# Eighteen swaps in a nanobody against malonic semialdehyde reductase

The target is malonic semialdehyde reductase from Bacillota.

Target sequence: MFTELVMKTRSYRNFDNSVRLSARELTRWIDLCRFTPSSANRQPLKFAYAFRPEDCERILPHLGWAGYLTEKPPYPGKEPAAYILICNDTSISPNCPDTDVGICAQTIVLAAMEAGIGACMIGSINKGALSEIFSLPETIVPRLIIALGAPAEKVVLTDAVDGNIKYYRNEAKTHYVPKRPLSEILLPEIK

Starting nanobody, numbered sequentially along the chain: QVQLVESGGGLVQAGGSLRLSCAASGSISSSYRRGWYRQAPGKQRELVAAINSFGDIYYADSVKGRFTLSRDNAKNTVYLQMNSLKPEDTAVYYCNVRSVNDYWGQGTQVTVSS

The predicted pose of the binder on its target:
């Protein structure tokens, strides 16, 4: 059911690295982004992927993980199995449409979770290093990377209390994600 | 719900062969991964082989060339053909279905004597 898919599609930051992904899976998920809405139908996003262990090892040091946690994931041996890099093509749109990026990223992570693959969207990236690793043309500018793999951690939704939305972990490394109640996010009806 | 039934485990001499089967009952999503894990006493469970819904297959380095994973969609069953077995292959073998939900079999013992 769609509700269950949404609830299970958490940010996962530790993975069973022995579960590998294929180019066919990654390109299938990217292909879905051809059908999502785009501002003025410009479709300026470009996608790259990596799934070979050696390429994933080159990418990992250039990503910023989990700002609220003292011990930073991924823990040793639990690194992502693949990445999808979302870029803006500045020859199509000089300004990156962040709405388009969000729509495509969420589409990819939902499609991955349908196959039991967890993901994490990472905006804190070294764009220069990633441009070099992926051999990107100068007009293609990285915006967001999606880390992918079979989840190897427990992630639990909780209710936010008194506006406290910081994610945290217990001693068993269970990751808790507080969510604001509907009453805080729903604006009044039109008068 | 998905139920997994494993078969084909047992005792075999080194160099021998076994074929494991994992039949699934119930509804499996069209996007899935199926595979075999194993766990030896005192060790962590490790992935042995897996197949995705496209038919792409992955093997652990320790079993490449000796084990073959296959799938029969008509019987909703995956097989693990294990050849050139070594004492190090001794473990409980678990089949798995990974999709939105994660399902496991009860495990079947494989013992390889020297």
């Amino acid at each position: 059911m769609f509700t269950e898919l949404v609830m299970k599609t958490r940010s996962y930051r530790n993975f069973d690295n022995s579960v590998r992904l294929s180019a066919r899976e990654l390109t299938r998920w990217i292909d879905l982004c051809r059908f999502t809405p785009s501002s003025a139908n410009r479709q300026p996003l470009k996608f790259a992927y990596a799934f070979r262990p050696e390429d994933c090892e080159r990418i990992l040091p250039h990503l910023g993980w989990a700002g609220y946690l003292t011990e930073k994931p991924p823990y040793p041996g639990k690194e992502p199995a693949a990445y999808i890099l979302i870029c803006n093509d500045t020859s199509i749109s000089p300004n990156c449409p962040d709405t388009d990026v969000g729509i495509c990223a969420q589409t990819i992570v939902l499609a991955a979770m349908e196959a039991g693959i967890g993901a994490c969207m990472i905006g804190s990236i070294n764009k220069g290093a990633l441009s070099e690793i992926f051999s990107l043309p100068e007009t293609i500018v990285p915006r967001l990377i999606i880390a992918l793999g079979a989840p190897a951690e427990k992630v639990v939704l909780t209710d936010a209390v008194d506006g406290n939305i910081k994610y945290y972990r217990n001693e068993a490394k269970t990751h808790y994600v507080p969510k604001r109640p509907l009453s805080e996010i729903l604006l009044p009806e039109i008068k | 719900q998905v139920q997994l039934v494993e078969s084909g485990g047992g005792l075999v001499q080194a160099g021998g062969s076994l074929r494991l089967s994992c039949a699934a009952s119930g509804s499996i999503s069209s996007s899935y991964r199926r595979g075999w894990y194993r766990q030896a006493p005192g060790k962590q469970r490790e992935l042995v082989a897996a197949i995705n819904s496209f038919g792409d297959i992955y093997y652990a380095d320790s079993v490449k060339g000796r084990f073959t994973l296959s799938r029969d969609n008509a019987k909703n069953t995956v097989y693990l053909q294990m050849n050139s077995l070594k004492p190090e292959d001794t473990a409980v073998y678990y089949c798995n279905v990974r999709s939105v939900n994660d399902y496991w079999g009860q495990g079947t013992q494989v013992t390889v004597s020297s």

All structures and binding changes described here are computed predictions that no experiment has checked.

## Round 1: Arg33Tyr

Arg33, in the nanobody's CDR1, lies against the target's Val19 and Ile117, hydrogen-bonds to the backbone of Arg20 and forms a salt bridge with Glu25. Swapping it for tyrosine sharply reduces predicted binding. The model finds no reliable placement for the variant, so we can only suspect that a long, rigid ring fits poorly where arginine can bend.

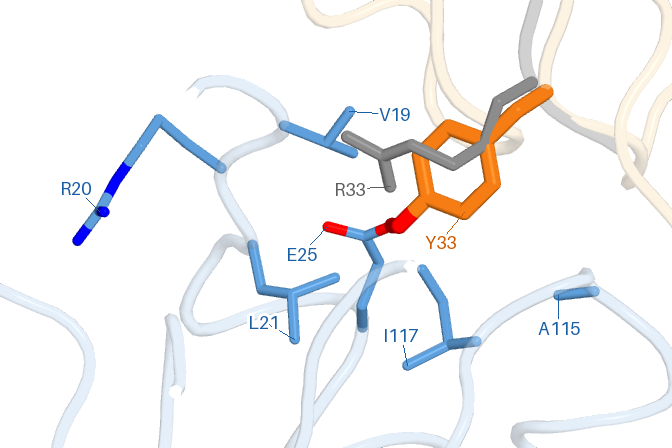
Arg33Tyr, with the old side chain in gray, the new one in orange and target residues, including Val19, Glu25 and Ile117, in blue. Each close-up shows one of several predicted models, with close polar atoms joined by dashes; the text counts only contacts that most of the models share.

## Round 2: Ser29Asp

Ser29 in CDR1 only grazes the target's Glu114. With aspartate here, predicted binding is essentially unchanged, and the parent sequence stays. The new carboxylate sits near the like charge of Glu114, while the nanobody's Arg33 and Leu47 lose their packing with target Val19 and Ser18, respectively, apparently at little cost.

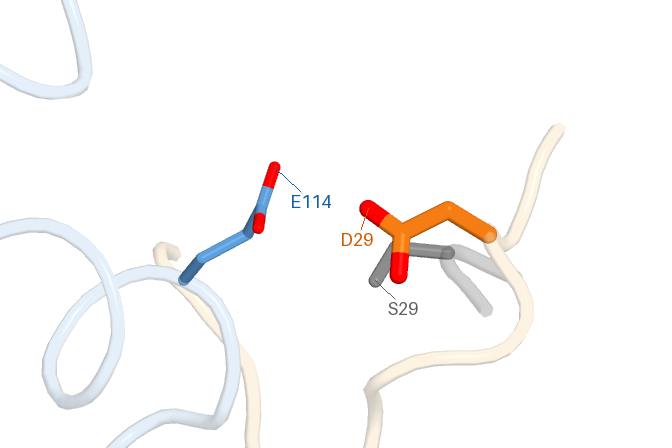
Ser29Asp beside the target's Glu114.

## Round 3: Ser29Asn

The same serine, at the fringe of target Glu114, now becomes asparagine. By the model, the variant is about as likely to bind as the parent sequence, and serine is retained. Asn29 makes no lasting contact, which suggests that this position contributes little to the interface.

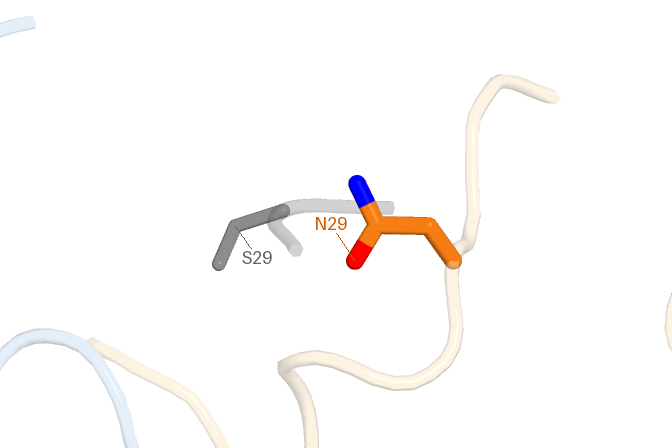
Ser29Asn, with the old nanobody laid onto the new pose and no target residue near enough to draw.

## Round 4: Asp56Arg

Asp56 in CDR2 rests on the target's Ser22, hydrogen-bonds to it and makes a salt bridge with Arg24. The arginine variant is expected to be a much weaker binder. No dependable complex emerges, but the likely trouble is that an attraction to Arg24 has become a repulsion.

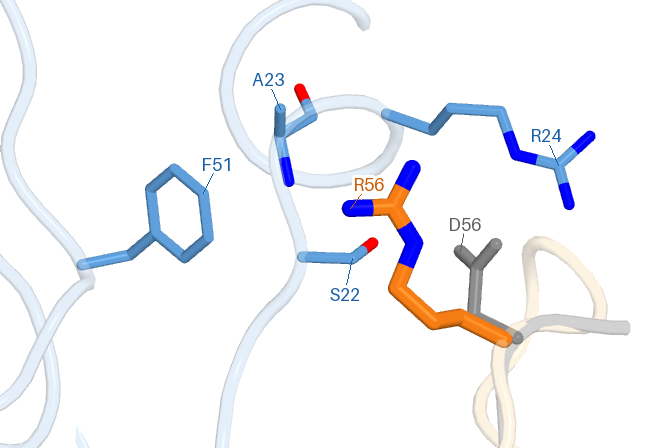
Asp56Arg laid onto the parent pose, near target Ser22 and Arg24.

## Round 5: Arg98Gln

In CDR3, Arg98 stretches across the target's Gly116 and Ala150. Predicted binding is reduced when glutamine replaces it. The variant's placement is uncertain, though a shorter side chain may cover these two loop residues less well.

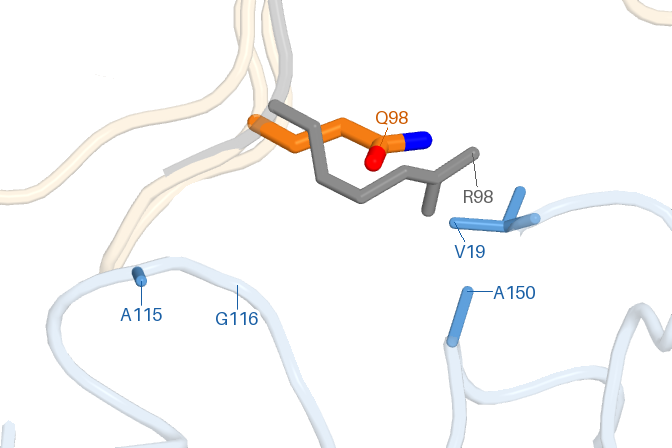
Arg98Gln with target Val19, Ala115, Gly116 and Ala150.

## Round 6: Asn101Gly

Asn101 in CDR3 hydrogen-bonds to Glu4 and Lys8, one turn apart on a target helix. Glycine here makes the nanobody less likely to bind, by the model. Only a faint contact with Lys8 remains. An amide can both donate and accept hydrogen bonds, which probably suits this pairing of an acid and a base.

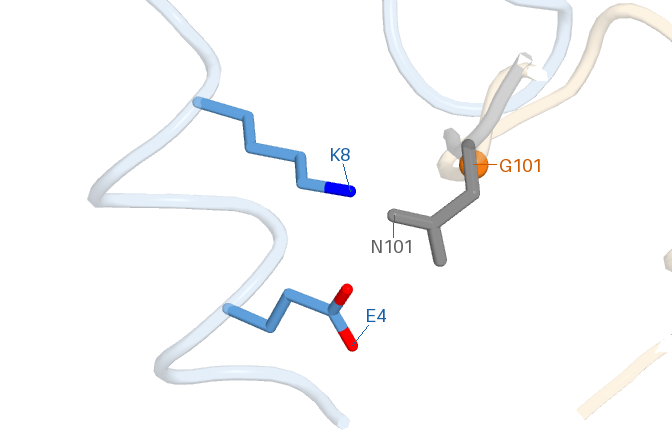
Asn101Gly opposite target Glu4 and Lys8.

## Round 7: Asp56Asn

This swap keeps the shape of the nanobody's Asp56, the partner of target Ser22 and Arg24, while removing its charge. Predicted binding falls steeply, and the model cannot settle on a complex. Asparagine could still form hydrogen bonds, so together with round 4 this points to the negative charge as what matters.

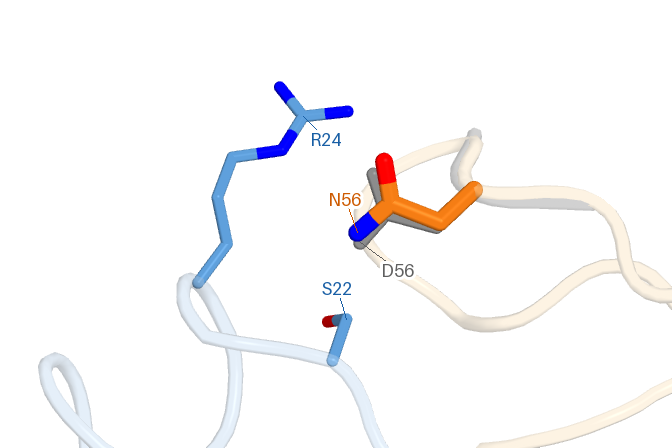
Asp56Asn superimposed on the parent pose, with target Ser22 and Arg24.

## Round 8: Val100Leu

Val100 in CDR3 touches the target's Glu4, Leu5 and Glu114, and its backbone hydrogen-bonds to Lys8. Lengthening it to leucine improves predicted binding, and the swap enters the parent sequence.

Leu100 nestles against Glu4, Leu5, Lys8 and Met113. It keeps the bond to Lys8 and adds a main-chain hydrogen bond with the backbone of Glu114. The extra carbon plausibly fills the space between these helical residues better while letting the two backbones meet.

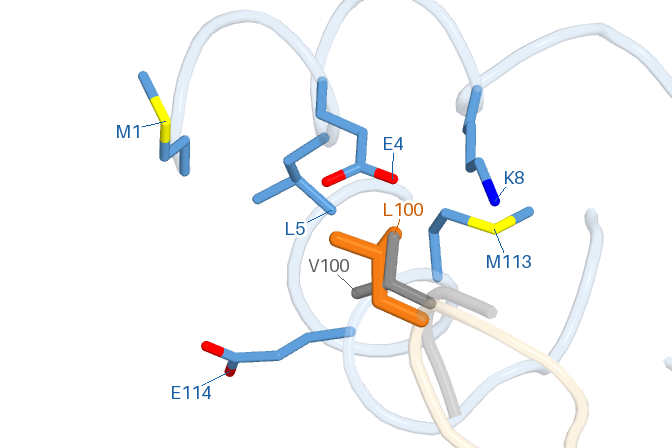
Val100Leu among target Glu4, Leu5, Lys8, Met113 and Glu114.

## Round 9: Arg33His

Histidine now replaces the nanobody's Arg33, which contacts target Val19, Ile117 and the Arg20 backbone and pairs with Glu25. The result is expected to be a much stronger binder, so His33 joins Leu100 in the parent sequence.

His33 sits against Glu25 and hydrogen-bonds to it, giving up arginine's other contacts. Nearby, the nanobody's Tyr58 gains packing with target Val19. A compact polar ring may let the surfaces settle together more comfortably, although the contacts alone do not explain so large a gain.

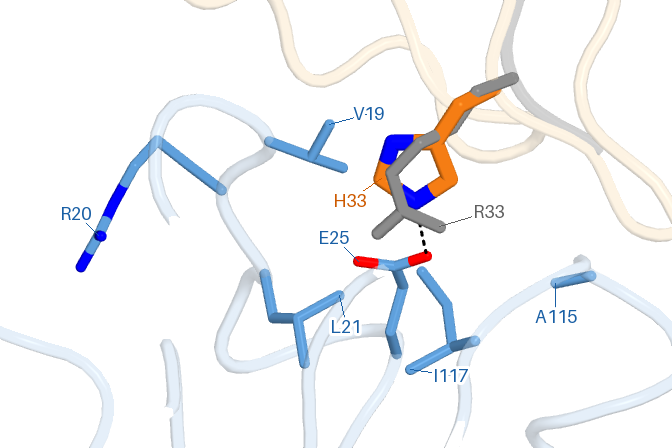
Arg33His with target Val19, Arg20, Glu25 and Ile117.

## Round 10: Arg98Ser

The nanobody's Arg98, still lying over target Gly116 and Ala150, is cut back to serine. By the model, binding becomes far less likely. There is no trustworthy structure to inspect, but serine presumably lacks the reach to replace that packing.

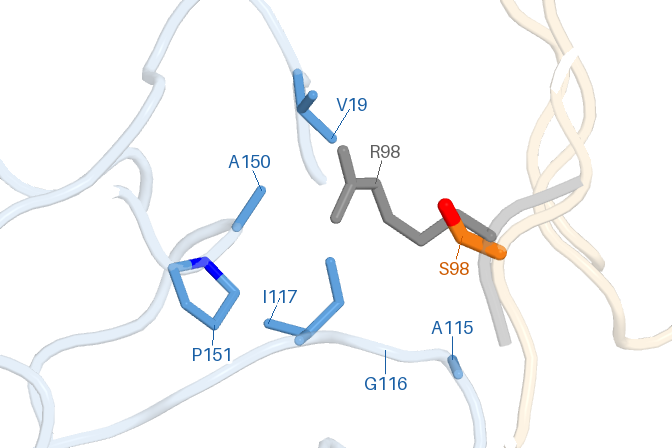
Arg98Ser laid onto the parent pose, near target Gly116, Ala150 and Pro151.

## Round 11: Tyr58Gln

Tyr58 in CDR2 leans on the target's Val19 and Arg20. With glutamine in its place, the nanobody is expected to be a weaker binder. Gln58 still touches Arg20 and hydrogen-bonds to the backbones of Ser18 and Arg20, but the Val19 contact goes, as does the one between nanobody Ser31 and target Glu114. On this loop, new hydrogen bonds seem a poor trade for a broad aromatic face.

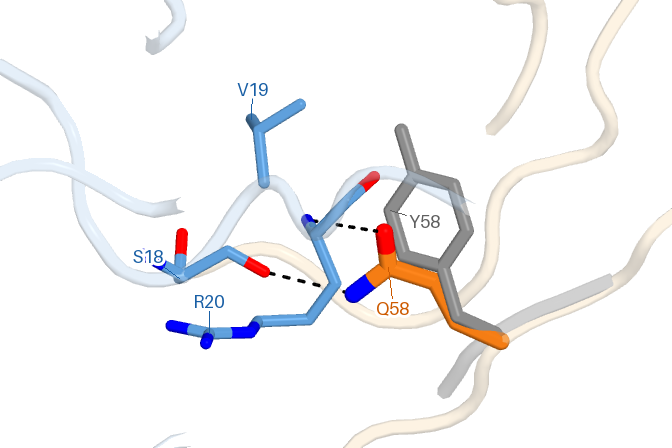
Tyr58Gln alongside target Ser18, Val19 and Arg20.

## Round 12: His33Tyr

The nanobody's His33, bonded to target Glu25, is exchanged for tyrosine. Predicted binding is greatly reduced. Tyr33 also hydrogen-bonds to Glu25 and touches more of the target, adding Leu21, Ala115 and Ile117, while nanobody Ser31 parts from target Glu114. These contacts do not readily explain the drop. The larger ring may force its neighbors into a poorer fit, which would agree with round 1.

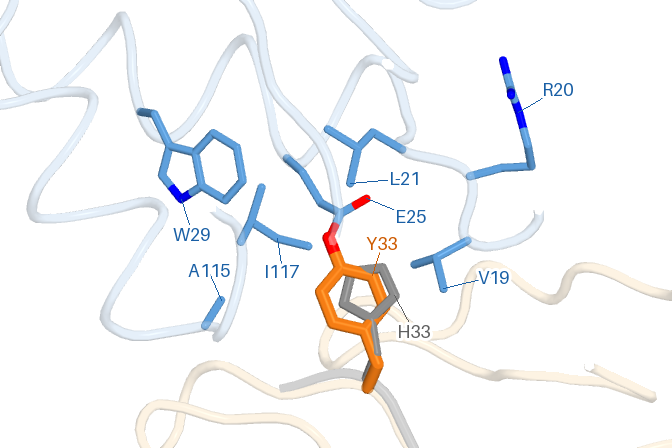
His33Tyr amid target Leu21, Glu25, Ala115 and Ile117.

## Round 13: Asn52Gln

In the parent sequence, Asn52 of CDR2 hydrogen-bonds to the target's Ser22 and Glu25 and rests against the latter. Extending it to glutamine makes binding much less likely in the model.

Gln52 bonds to the backbone of target Arg20 instead. The nanobody's Ser53 gains packing with Glu25 as His33 loses it, and Ser31 comes away from target Glu114 and Ala115. One added methylene appears to carry the amide past its partners and unsettle CDR1.

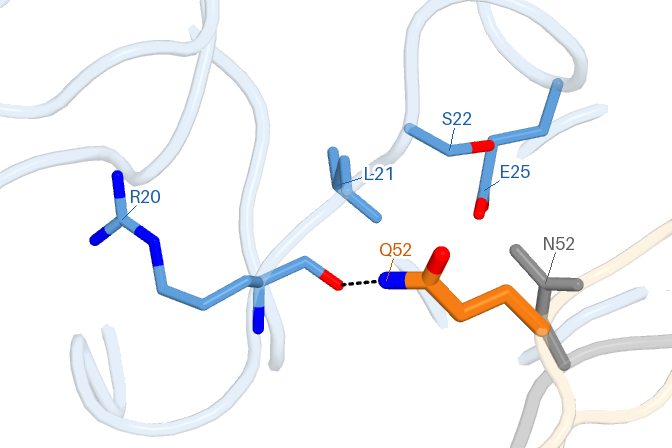
Asn52Gln with target Arg20, Leu21, Ser22 and Glu25.

## Round 14: Arg98Glu

This swap reverses the charge of the nanobody's Arg98, over target Gly116 and Ala150. The prediction is a far weaker binder, with no well-defined complex. Glutamate is about the size of glutamine, which cost less on an earlier parent sequence, so negative charge may add a penalty to the lost reach.

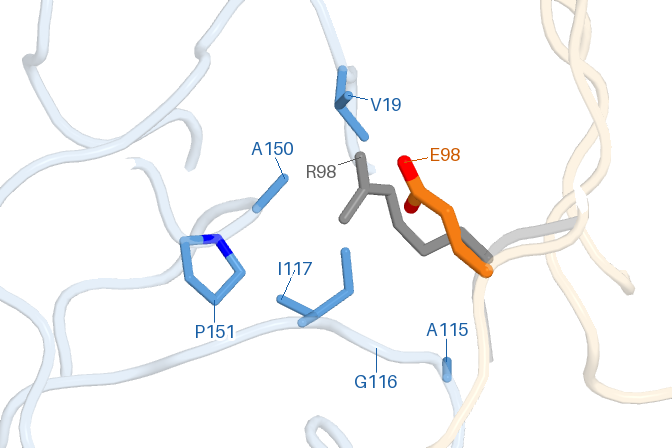
Arg98Glu overlaid on the parent pose, with target Gly116, Ile117 and Ala150.

## Round 15: Leu100Phe

The nanobody's Leu100 contacts target Glu4, Leu5, Lys8 and Met113, with its backbone bonded to Lys8 and Glu114. Phenylalanine here reduces predicted binding severely.

The ring touches all of those residues, but both backbone hydrogen bonds disappear. Elsewhere, nanobody Tyr32 picks up target Ala115, Ser31 loses target Glu114 and Ala115, and Asp56 loses its bond to target Ser22. Phenylalanine probably overfills the space that leucine fits, shifting the nanobody on the surface.

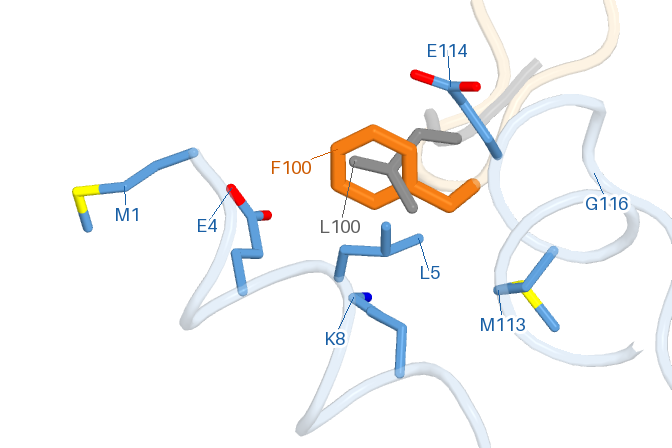
Leu100Phe among target Glu4, Leu5, Lys8, Met113 and Glu114.

## Round 16: Arg98Leu

Leucine takes the place of the nanobody's Arg98 against target Gly116 and Ala150. The model rates this variant less likely to bind. Leu98 keeps Gly116 but misses Ala150, again suggesting that reach matters. Nanobody Ser99 gains a hydrogen bond to the backbone of target Glu114, but Ser31 loses its packing there, and His33 shifts its packing from target Glu25 to Val19.

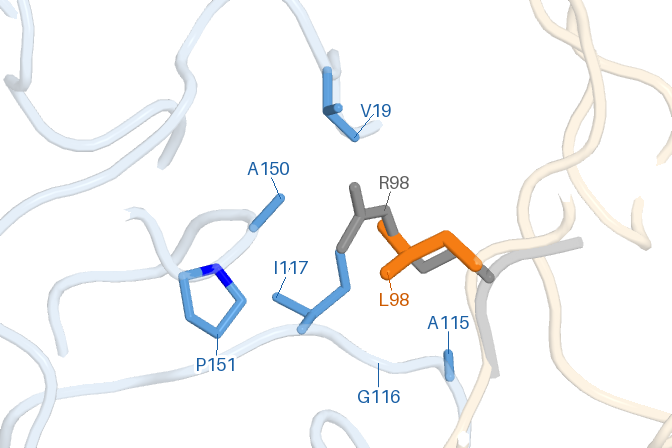
Arg98Leu near target Val19, Gly116 and Ala150.

## Round 17: Ser99Gly

Ser99 in CDR3 shares a backbone-to-backbone hydrogen bond with the target's Gly116. Changing it to glycine leaves predicted binding about the same, and the parent sequence keeps serine. The bond needs no side chain and survives, which likely explains the tolerance, even though nanobody Leu100 slips off target Met113.

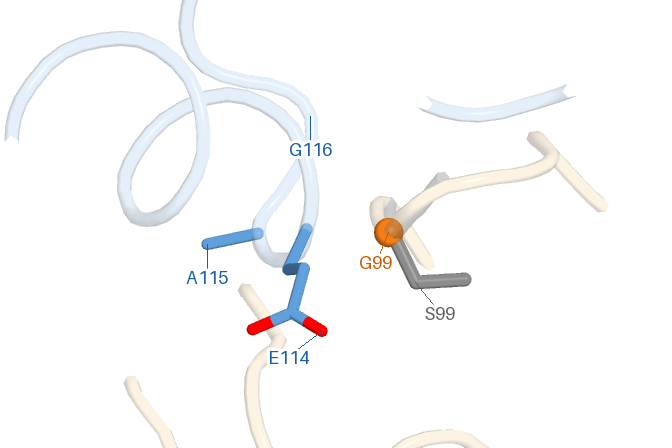
Ser99Gly beside target Glu114, Ala115 and Gly116.

## Round 18: Arg98Asn

The nanobody's Arg98, spanning target Gly116 and Ala150, becomes asparagine. A much weaker binder is expected, and the model offers no convincing arrangement of the two proteins. As with serine, a short polar side chain seems unable to cover this patch.

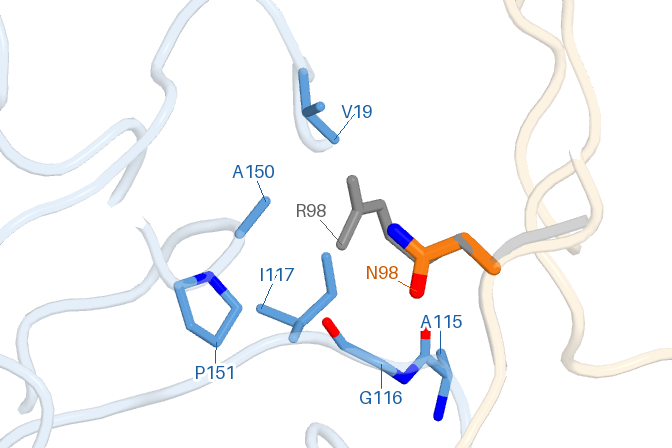
Arg98Asn laid onto the parent pose, with target Gly116, Ala150 and Pro151.

## The final design and what the target wants

The best design carries Arg33His and Val100Leu. It is expected to be a much stronger binder than the starting nanobody, and its interface is modelled with confidence.

Final sequence: QVQLVESGGGLVQAGGSLRLSCAASGSISSSYHRGWYRQAPGKQRELVAAINSFGDIYYADSVKGRFTLSRDNAKNTVYLQMNSLKPEDTAVYYCNVRSLNDYWGQGTQVTVSS

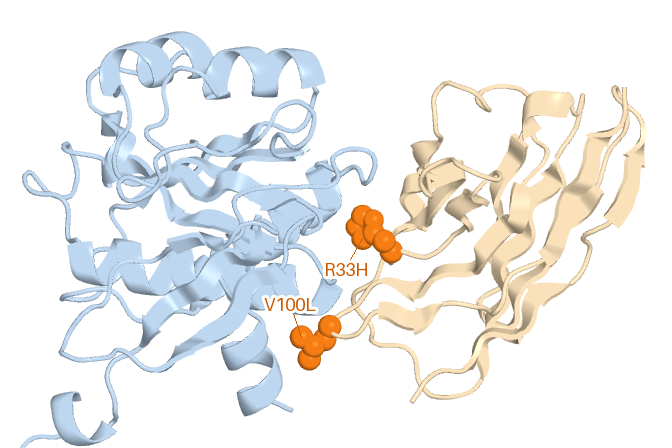
The final complex, with the target in pale blue, the nanobody in pale orange and the side chains from Arg33His and Val100Leu as orange spheres.

Around the target's Ser22, Arg24 and Glu25, the predictions favor compact polar side chains on the nanobody: histidine at 33, asparagine at 52 and negatively charged aspartate at 56. Beside them, aromatic Tyr58 is preferred to glutamine against target Val19 and Arg20. Nanobody Phe54 lies on target Arg24, Glu25 and Arg28, but like Ser31 and Leu47 it is never varied, so its needs remain untested.

In CDR3, the predictions favor the long Arg98 over target Gly116 and Ala150, a medium-sized aliphatic Leu100 against target Leu5 and Met113, and the amide of Asn101 between target Glu4 and Lys8. Position 99 appears to work through its backbone, and position 29 tolerates both swaps tried.

By the model, the things to avoid are tyrosine at 33, phenylalanine at 100, a longer amide at 52, loss of the charge at 56, and trimming the side chain at 98 or 101. At this site, a side chain that fits and preserves its neighbors' contacts tends to fare better than one that simply touches more of the target.